# An antibody Fv against the Src SH2 domain

The target was the SH2 domain of the tyrosine-protein kinase transforming protein Src, from Rous sarcoma virus subgroup A.

Target sequence: WYFGKITRRESERLLLNPENPRGTFLVRESETTKGAYCLSVSDFDNAKGLNVKHYKIRKLDSGGFYITSRTQFSSLQQLVAYYSKHADGLCHRLTNVC

Starting Fv, with each chain numbered sequentially: VH: EVQLQQSGPELVQPGASVKISCKTSGYNFLVQRVHWVKQSHGKSLEWIGGIKPKKGKPSYKQSFKDKATLTVDKSSSTAYMELNSLTSEDSAVYYCATLQFVYWGQGTLVTVSA VL: DILLTQSPAILSVSPGERVSFSCRASQSVYTQLHWFQQRINGSPRLLIEYANYLLSGIPSRFSGSGSGTDFTLTINSVESEDIADYYCQQAAKKPRTFGSGTKLEIK

Predicted complex (target, then binder):
């Protein structure tokens, strides 16, 4: 699920695909913040149709990762595992690797 | 330099099958869906289906579900489409495309003769 | 399936003129509408993705607009190399569908 140094537009091109189920996702480097990552997730609703939500994954100096500071993880793998079971503020839980 | 190289023209009889190859290079084959498109002479383009190479799971337009079979060979970075039970209605140019239709193969002419 | 209707079937213009291509969808495709060029004996070439985003390497004389059901491709000043067929494609709902096409001729 880790796509490294792809742009936001490249991630949207991969995810904005009618063949992808809701919650199809990838993790990439943040374009704007060194050492940060982005979680990009596909969704669908009747108002927007296919759409992609981007969530910044911040890194603590202590080594932890989070999208919201109240729920922190020791690794990106643990973050992905958590959000695969819980939407918890995301547009959809993570379902399929992009 | 992304390249999609398709196999050459096919002249076949009704009822036969044909398998078209699409050899890819210059990008991550495993993560990019390969799409197949039909274009009958003088007519518009028609999406046949697509396949994600990593999982090997195809998706089809319903009208092609019993006509086309999409497969991949990960080791050679090649996508395939097999068309069965050919009729004159299947005579067309067939394209493969990837990276959300940014890159296309050169097309493969299939002619089904009486 | 979402039907895309392109009009007119043929556009005939002089070099340097502005030309617009119409694509209408049978239901909303939001902004999931792409434009392709196909020259004689050539493969389709993606020009515009997501209604209005011009791909790298495509001349700036091309532009796209619209959302929902009505979309327009525009060539601001037509050149002889623009002689081709033009197709729209929707990617909002499977199966992906293409429009009937518009042929551009240059007088």
């Amino acid at each position: 699920w880790y796509f490294g140094k792809i742009t936001r537009r490249e991630s949207e091109r991969l995810l904005l695909n009618p063949e992808n189920p809701r919650g199809t996702f990838l993790v990439r480097e943040s374009e704007t913040t060194k050492g940060a990552y982005c979680l990009s997730v596909s969704d669908f609703d009747n108002a927007k149709g296919l759409n992609v939500k981007h969530y910044k994954i911040r890194k603590l100096d202590s080594g932890g990762f989070y999208i919201t500071s109240r729920t922190q993880f020791s690794s990106l793998q643990q973050l992905v595992a958590y959000y695969s079971k819980h939407a918890d503020g995301l547009c959809h839980r993570l379902t399929n690797v992009c | 330099e992304v390249q999609l190289q398709q196999s050459g023209p096919e002249l076949v009889q009704p009822g036969a099958s044909v398998k078209i190859s699409c050899k890819t290079s210059g990008y991550n084959f495993l993560v990019q869906r390969v799409h197949w498109v039909k274009q009958s002479h003088g007519k518009s383009l028609e999406w046949i289906g697509g396949i994600k190479p990593k999982k090997g799971k195809p998706s089809y337009k319903q009208s092609f579900k019993d006509k086309a079979t999409l497969t991949v060979d990960k080791s050679s970075s090649t996508a395939y489409m097999e068309l069965n039970s050919l009729t004159s209605e299947d005579s067309a140019v067939y394209y493969c495309a990837t990276l959300q239709f940014v890159y296309w193969g050169q097309g493969t002419l299939v002619t089904v003769s009486a | 399936d979402i039907l895309l209707t392109q009009s007119p079937a043929i556009l005939s213009v002089s070099p340097g003129e502005r030309v617009s291509f119409s694509c209408r969808a049978s239901q909303s495709v939001y902004t999931q509408l792409h434009w392709f060029q196909q020259r004689i004996n050539g493969s389709p070439r993606l020009l515009i993705e997501y209604a209005n985003y011009l791909l790298s390497g495509i001349p700036s004389r091309f532009s796209g607009s619209g959302s929902g059901t009505d979309f327009t491709l525009t060539i601001n000043s037509v050149e002889s190399e623009d002689i081709a067929d033009y197709y729209c494609q929707q990617a909002a709902k499977k199966p992906r569908t293409f429009g009937s096409g518009t042929k551009l001729e240059i007088k």

All structures and binding outcomes here were computed, and none came from an experiment.

## The light-chain loops

The first step was light-chain Y50W+Y53R, in CDR-L2. Y50 had rested against target L16, and Y53 against target R9. With these mutations, the complex was predicted to be more stable, and the variant became the parent, the base for further mutations. W50 spread across target R9, E12, R13 and L16, while R53 formed a salt bridge with E12. The broader ring and new charge pair probably outweighed placing R53 near the positive R9.

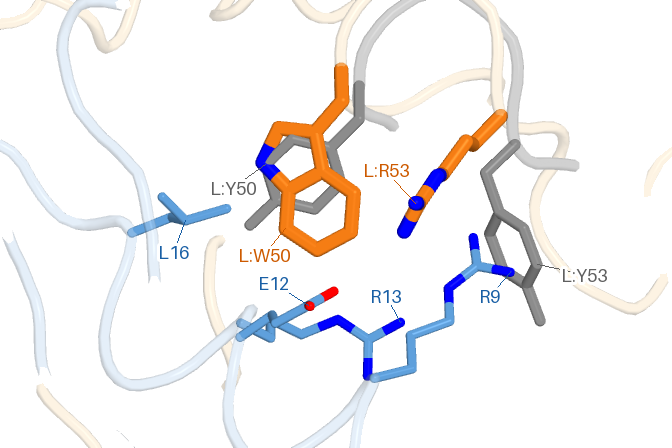
Light-chain Y50W+Y53R beside target R9, E12, R13 and L16, with old side chains gray, new ones orange and target residues blue. Throughout, dashed lines are the polar contacts of just the one model drawn; the text follows the consensus of the predictions, so the two can differ.

Next came light-chain Y30L+K93R. Y30 had hydrogen-bonded to the backbone of target N46 and lain along N46 to G49; K93 had grazed target P18. Computed scoring placed the variant far below the parent. No reliable pose emerged. Leucine offers neither a flat ring nor a hydrogen-bonding group, a plausible cost, although K93R may have contributed.

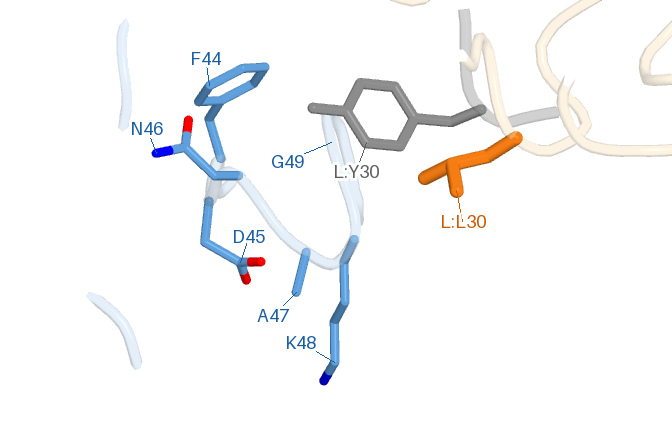
Light-chain Y30L at the target segment from F44 to G49.

Light-chain A92V+R96G altered CDR-L3. A92 had brushed target P18 and L50, whereas R96 had hydrogen-bonded to target N17, pressed on P18 and paired with E19. The interface was predicted to become much weaker. The Fv could not be placed with confidence, and removing the entire arginine side chain seemed the likelier cause.

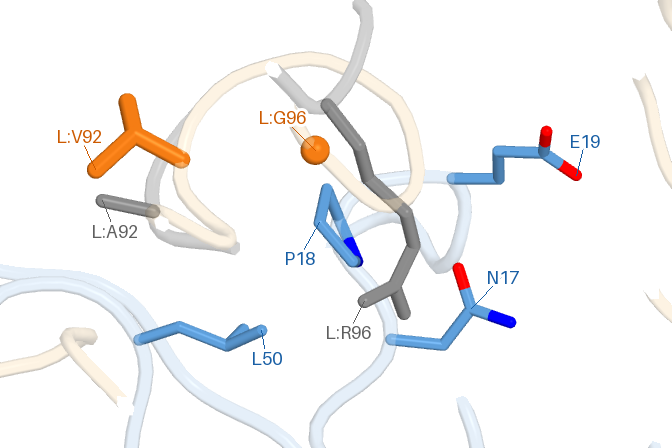
Light-chain A92V+R96G near target N17, P18, E19 and L50.

## Around target P18 and E19

Heavy-chain S59R was then combined with light-chain A92V. S59 had only skimmed target E19, and A92 target P18 and L50. Placed in the parent, the pair shifted predicted binding unfavorably. R59 leaned on E19 without forming a salt bridge, and V92 stayed peripheral. Heavy-chain R33 and light-chain R96 lost their polar contacts, perhaps because another arginine crowded this positive cluster. Since A92V allowed a pose here, R96G looked more responsible for the previous result.

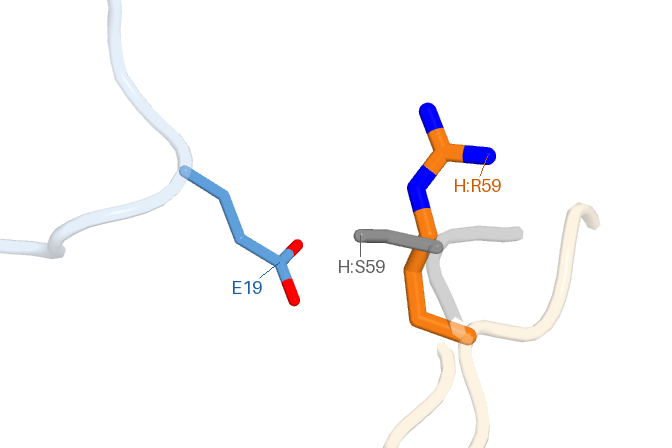
Heavy-chain S59R next to target E19.

The next step joined heavy-chain K52L to light-chain Q32N+K94V. K52 had hydrogen-bonded to the backbone of target V97 and C98, Q32 had grazed target L16 and L50, and K94 had lain against target E19. The modelled complex was about as stable as before, so the parent stayed. L52 made no steady contact and N32 remained marginal, but V94 covered both P18 and E19. Heavy-chain K54 and K55 took over the backbone bonds, so gains and losses may have cancelled.

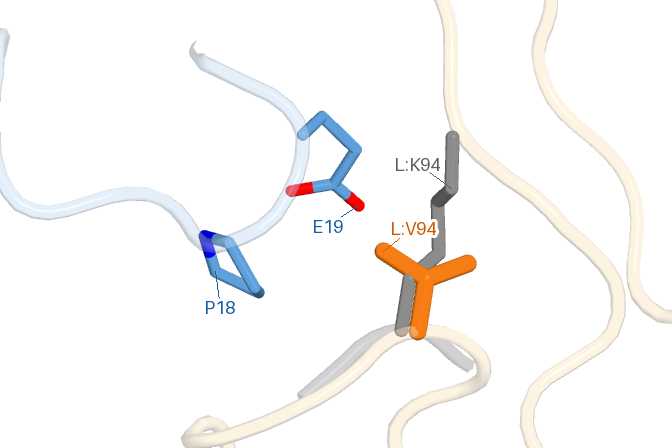
Light-chain K94V beside target P18 and E19.

## The heavy-chain loops and CDR-L1

In heavy-chain R33T+Q100W, two polar residues were replaced. R33 had hydrogen-bonded to target N20, and Q100 had sat against target R13, bonding to its backbone. The prediction put this variant far beneath the parent. It yielded no trustworthy pose. Tryptophan may have been too bulky for the glutamine's site, but the effect of shortening R33 could not be separated.

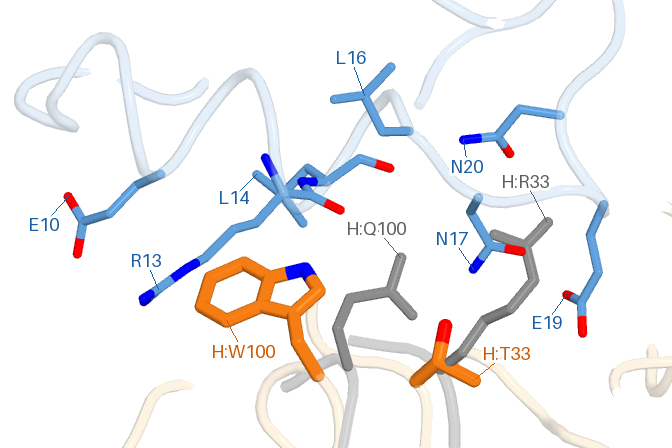
Heavy-chain R33T+Q100W near target R13, L16, N17, E19 and N20.

Heavy-chain V31L+light-chain Y30H followed. V31 had contacted target F3, and Y30 the target's N46 to G49 turn. The predicted interface became neither stronger nor weaker, and the parent was kept. L31 still met F3, while H30 preserved the N46 backbone bond and lay on K48 and G49. Light-chain R96 lost its polar contacts at no evident net cost. Another ring capable of hydrogen bonding apparently could stand in for tyrosine.

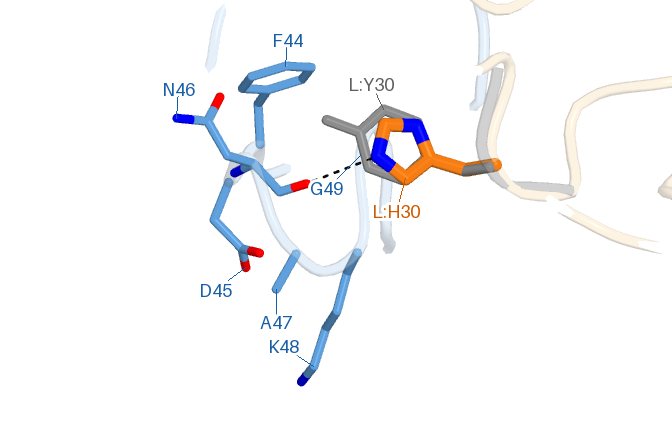
Light-chain Y30H along target F44 to G49.

## CDR-L2 and the target helix

Light-chain L54S+K93I changed two fringe residues, which had lightly touched target R9 and P18, respectively. They shifted predicted binding favorably and were carried forward. S54 hydrogen-bonded to R9 through its own backbone, and I93 remained marginal. Light-chain K94 gained contact with P18, although R96 again lost its polar bonds. The smaller serine may have let the loop settle against R9, but neither mutation was tested alone.

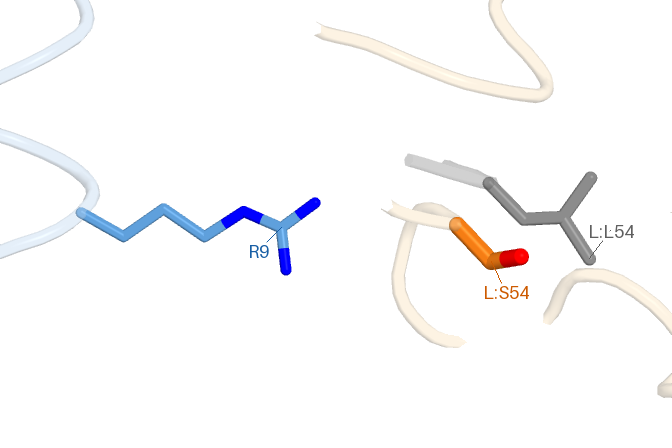
Light-chain L54S beside target R9.

Light-chain R53Y+L55Y+A91F introduced three aromatic rings. R53 had paired with target E12 and made a backbone hydrogen bond to R9. L55 had skimmed target R9 and R13, and A91 target P18. The complex was expected to be far less stable. With no dependable pose, a lost salt bridge and crowding by the rings were both possible explanations.

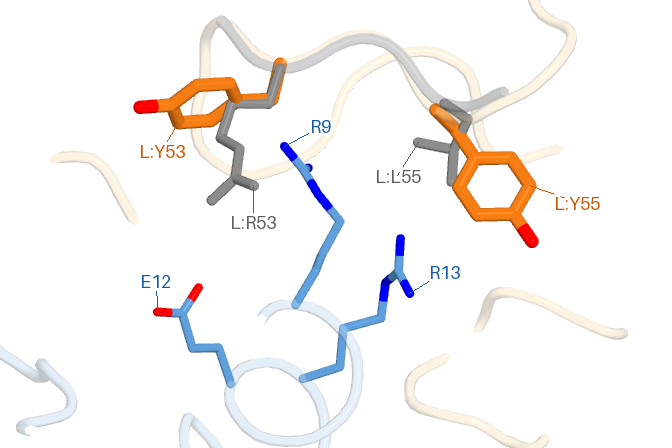
Light-chain R53Y+L55Y near target R9, E12 and R13.

Heavy-chain V102Y was next paired with light-chain E49Q+W50Y. V102 had rested on target R13, the framework residue E49 had formed salt bridges with target R9 and R13, and W50 had spanned the helix. Computed scoring left the variant well below the parent. No convincing pose was found. Y50 had been tolerated in the starting design, so suspicion fell more on neutralizing E49 or enlarging V102.

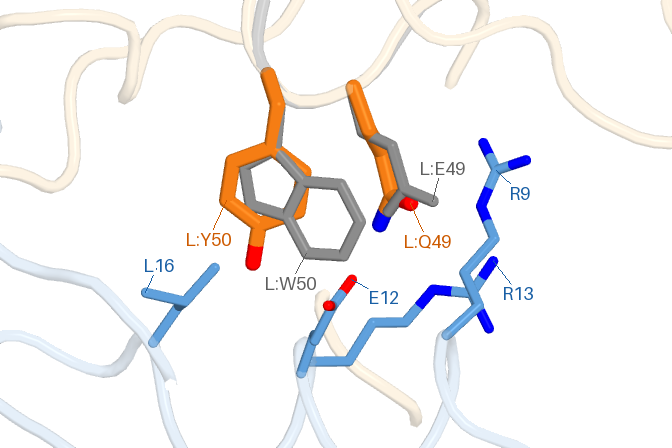
Light-chain E49Q+W50Y, laid onto the parent's pose, beside target R9, E12, R13 and L16.

## The target loops at N17 and G49

The following step combined heavy-chain R33Y with light-chain A91V+I93K, restoring the original lysine. R33 by now only brushed target N17 and E19, while A91 and I93 grazed target P18. The interface was predicted to become stronger, and this became the parent. Y33 lay against N17 and E19; V91 and K93 stayed peripheral. Heavy-chain Q32 reached target L14, and heavy-chain Q100 gained bonds to the backbone of target R13 and L16, though light-chain W50 lost some coverage. The ring may have helped seat the heavy chain, but the three mutations shared the credit.

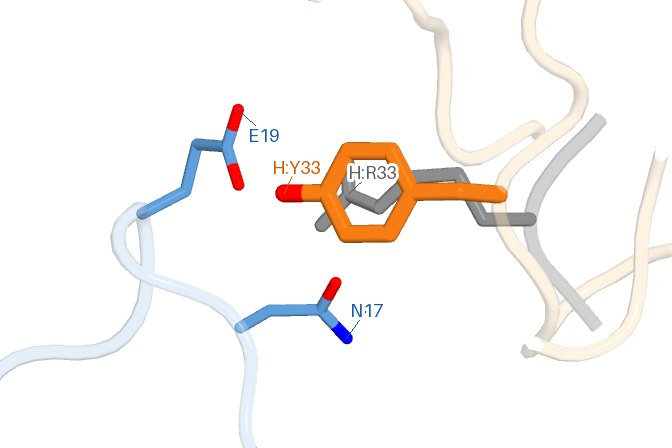
Heavy-chain R33Y beside target N17 and E19.

Then came heavy-chain Q100L+light-chain Y30W. Q100 had hydrogen-bonded to target N17 and the R13 and L16 backbone, and Y30 had covered target A47 to G49. The pair moved predicted binding in the unfavorable direction. W30 reached target F44 and bonded to the N46 backbone, but L100 kept only nonpolar contact with R13, and heavy-chain Y33 lost N17. Giving up the amide's hydrogen bonds probably cost more than the larger ring supplied.

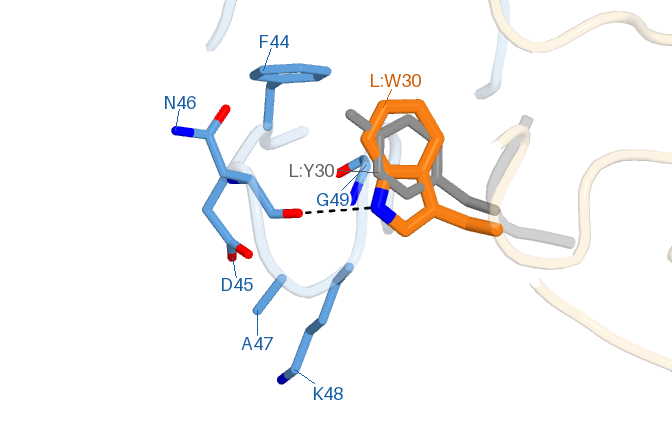
Light-chain Y30W against target F44 to G49.

Light-chain A92Y+K93T replaced two residues that had scarcely touched target P18. The modelled complex was less stable than the parent. Y92 reached target F44, and T93 still grazed P18. These contacts did not explain the decline.

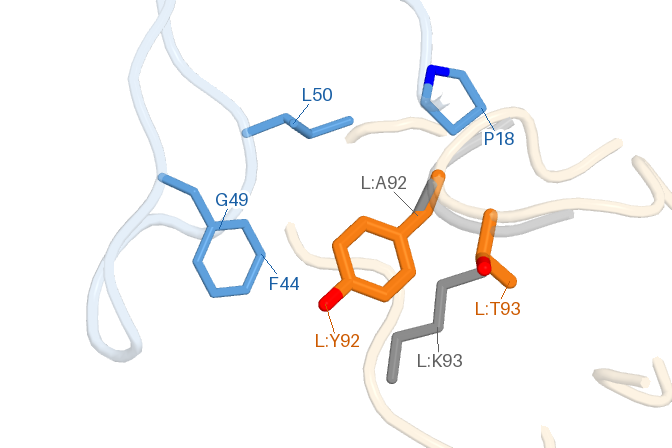
Light-chain A92Y+K93T near target P18, F44, G49 and L50.

In light-chain Q32H+K94V, the outgoing glutamine had hydrogen-bonded to the backbone of target L50, and the lysine had lain on target E19. The prediction placed this variant above the parent, which it replaced. H32 kept the backbone bond and added packing against L50, while V94 again covered P18 and E19. Each seemingly added snug contact while preserving the old one, though their shares were unresolved.

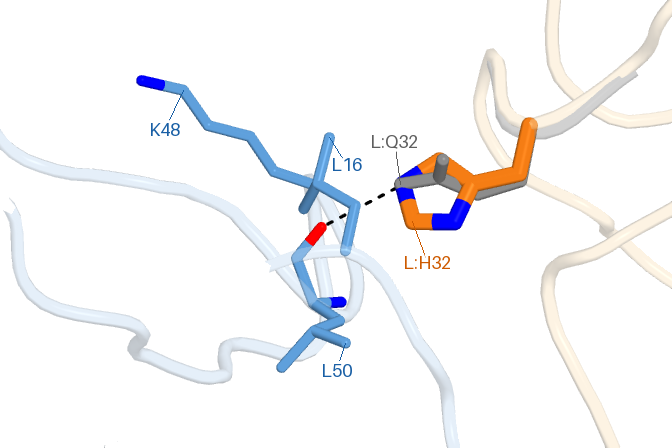
Light-chain Q32H near target L16, K48 and L50.

## Around target R9 and R13

Light-chain E49D+W50K returned to the helix, where E49 had bridged target R9 and R13 and W50 had rested on target L16. The computed interface became far weaker. D49 paired only with R13, K50 still touched L16, and heavy-chain Q100 lost its hydrogen bonds. Aspartate was probably too short to serve both arginines, and lysine brought positive charge to an already positive patch.

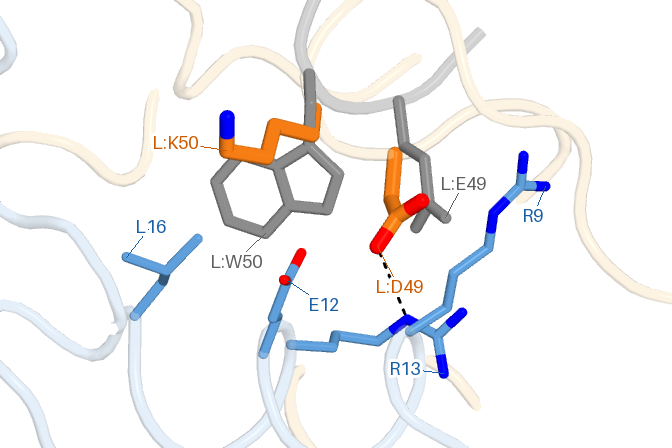
Light-chain E49D+W50K facing target R9, E12, R13 and L16.

Heavy-chain Q100N+light-chain H32N put asparagine at two sites. Q100 had bonded to target R13, L16 and N17, and H32 had held target L50. Predicted binding shifted unfavorably. N32 retained both kinds of contact with L50, whereas N100 kept the N17 bond but lost those to the R13 and L16 backbone. Heavy-chain V102 and light-chain S54 also lost contacts. One methylene less at position 100 likely left the amide out of reach.

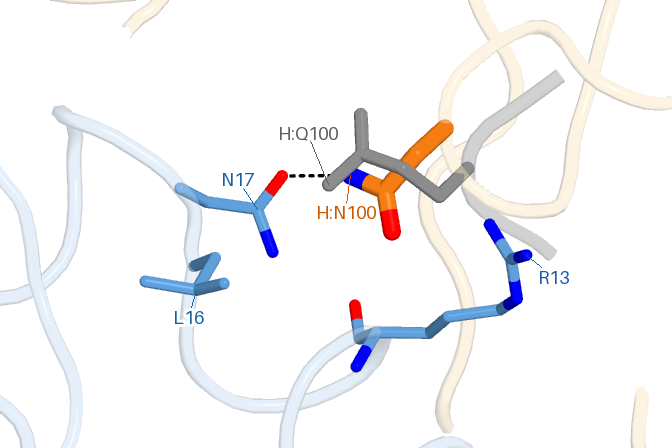
Heavy-chain Q100N beside target R13, L16 and N17.

Heavy-chain Q32Y+light-chain E49Y came next. Q32 had leaned on target L14, and E49 had paired with target R9 and R13. The complex was predicted to be much less stable. No pose could be trusted. Losing the acid fitted the earlier pattern, although a ring beside L14 might also have clashed.

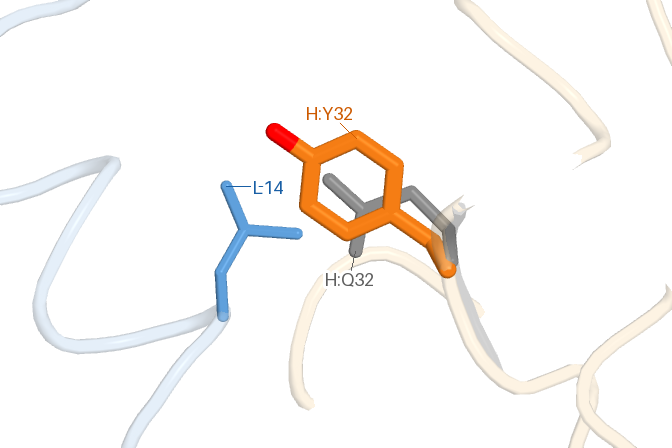
Heavy-chain Q32Y, laid onto the parent's pose, beside target L14.

Light-chain E49W+R53H replaced the partner of target R9 and R13 and the partner of target E12. Computed scoring put it far below the parent. Again the pose was uncertain. Neither a neutral tryptophan nor a largely uncharged histidine was likely to replace those salt bridges.

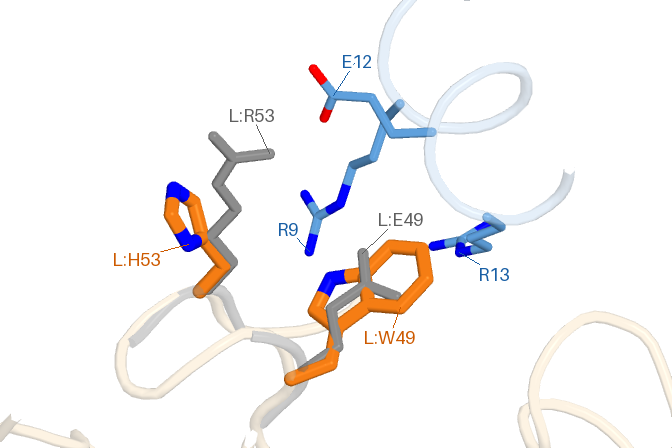
Light-chain E49W+R53H, laid onto the parent's pose, near target R9, E12 and R13.

## What the target wants from a binder

The best design carried heavy-chain R33Y and light-chain Q32H+Y50W+Y53R+L54S+A91V+K94V. It had a confidently modelled interface and was predicted to bind far better than the start.

Its sequence: VH: EVQLQQSGPELVQPGASVKISCKTSGYNFLVQYVHWVKQSHGKSLEWIGGIKPKKGKPSYKQSFKDKATLTVDKSSSTAYMELNSLTSEDSAVYYCATLQFVYWGQGTLVTVSA VL: DILLTQSPAILSVSPGERVSFSCRASQSVYTHLHWFQQRINGSPRLLIEWANRSLSGIPSRFSGSGSGTDFTLTINSVESEDIADYYCQQVAKVPRTFGSGTKLEIK

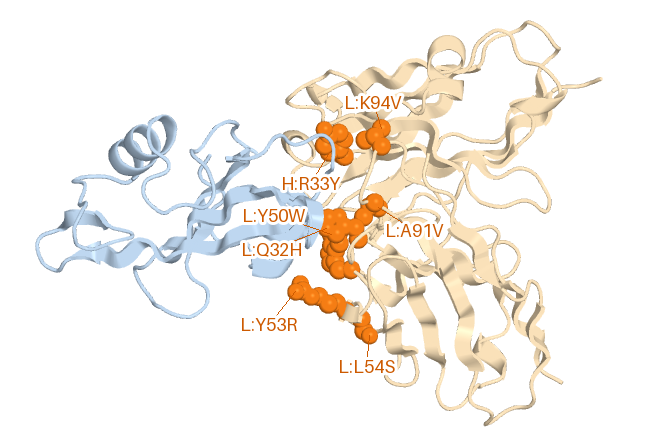
The whole final complex, with the target pale blue, the binder pale orange and side chains that differ from the start as orange spheres.

Along the target helix, the predictions favored matched charges: light-chain E49 for R9 and R13, and light-chain R53 for E12. Light-chain W50 covered target L16, with a small serine at light-chain 54 beside R9. Heavy-chain Q100 supplied an amide long enough to reach the target backbone.

At target N17 to E19, they favored heavy-chain Y33 and the compact light-chain V94, with light-chain R96 retained. At target N46 to L50, they favored rings able to hydrogen-bond, tyrosine or histidine at light-chain 30 and histidine at light-chain 32.

Because mutations always came in groups, these preferences remained inferences. Still, every variant that replaced light-chain E49 fared far worse in the predictions, and every one that replaced heavy-chain Q100 fell behind. The predictions also argued against stripping light-chain R96, adding arginine at heavy-chain 59, and putting bulky rings at marginal CDR-L3 positions.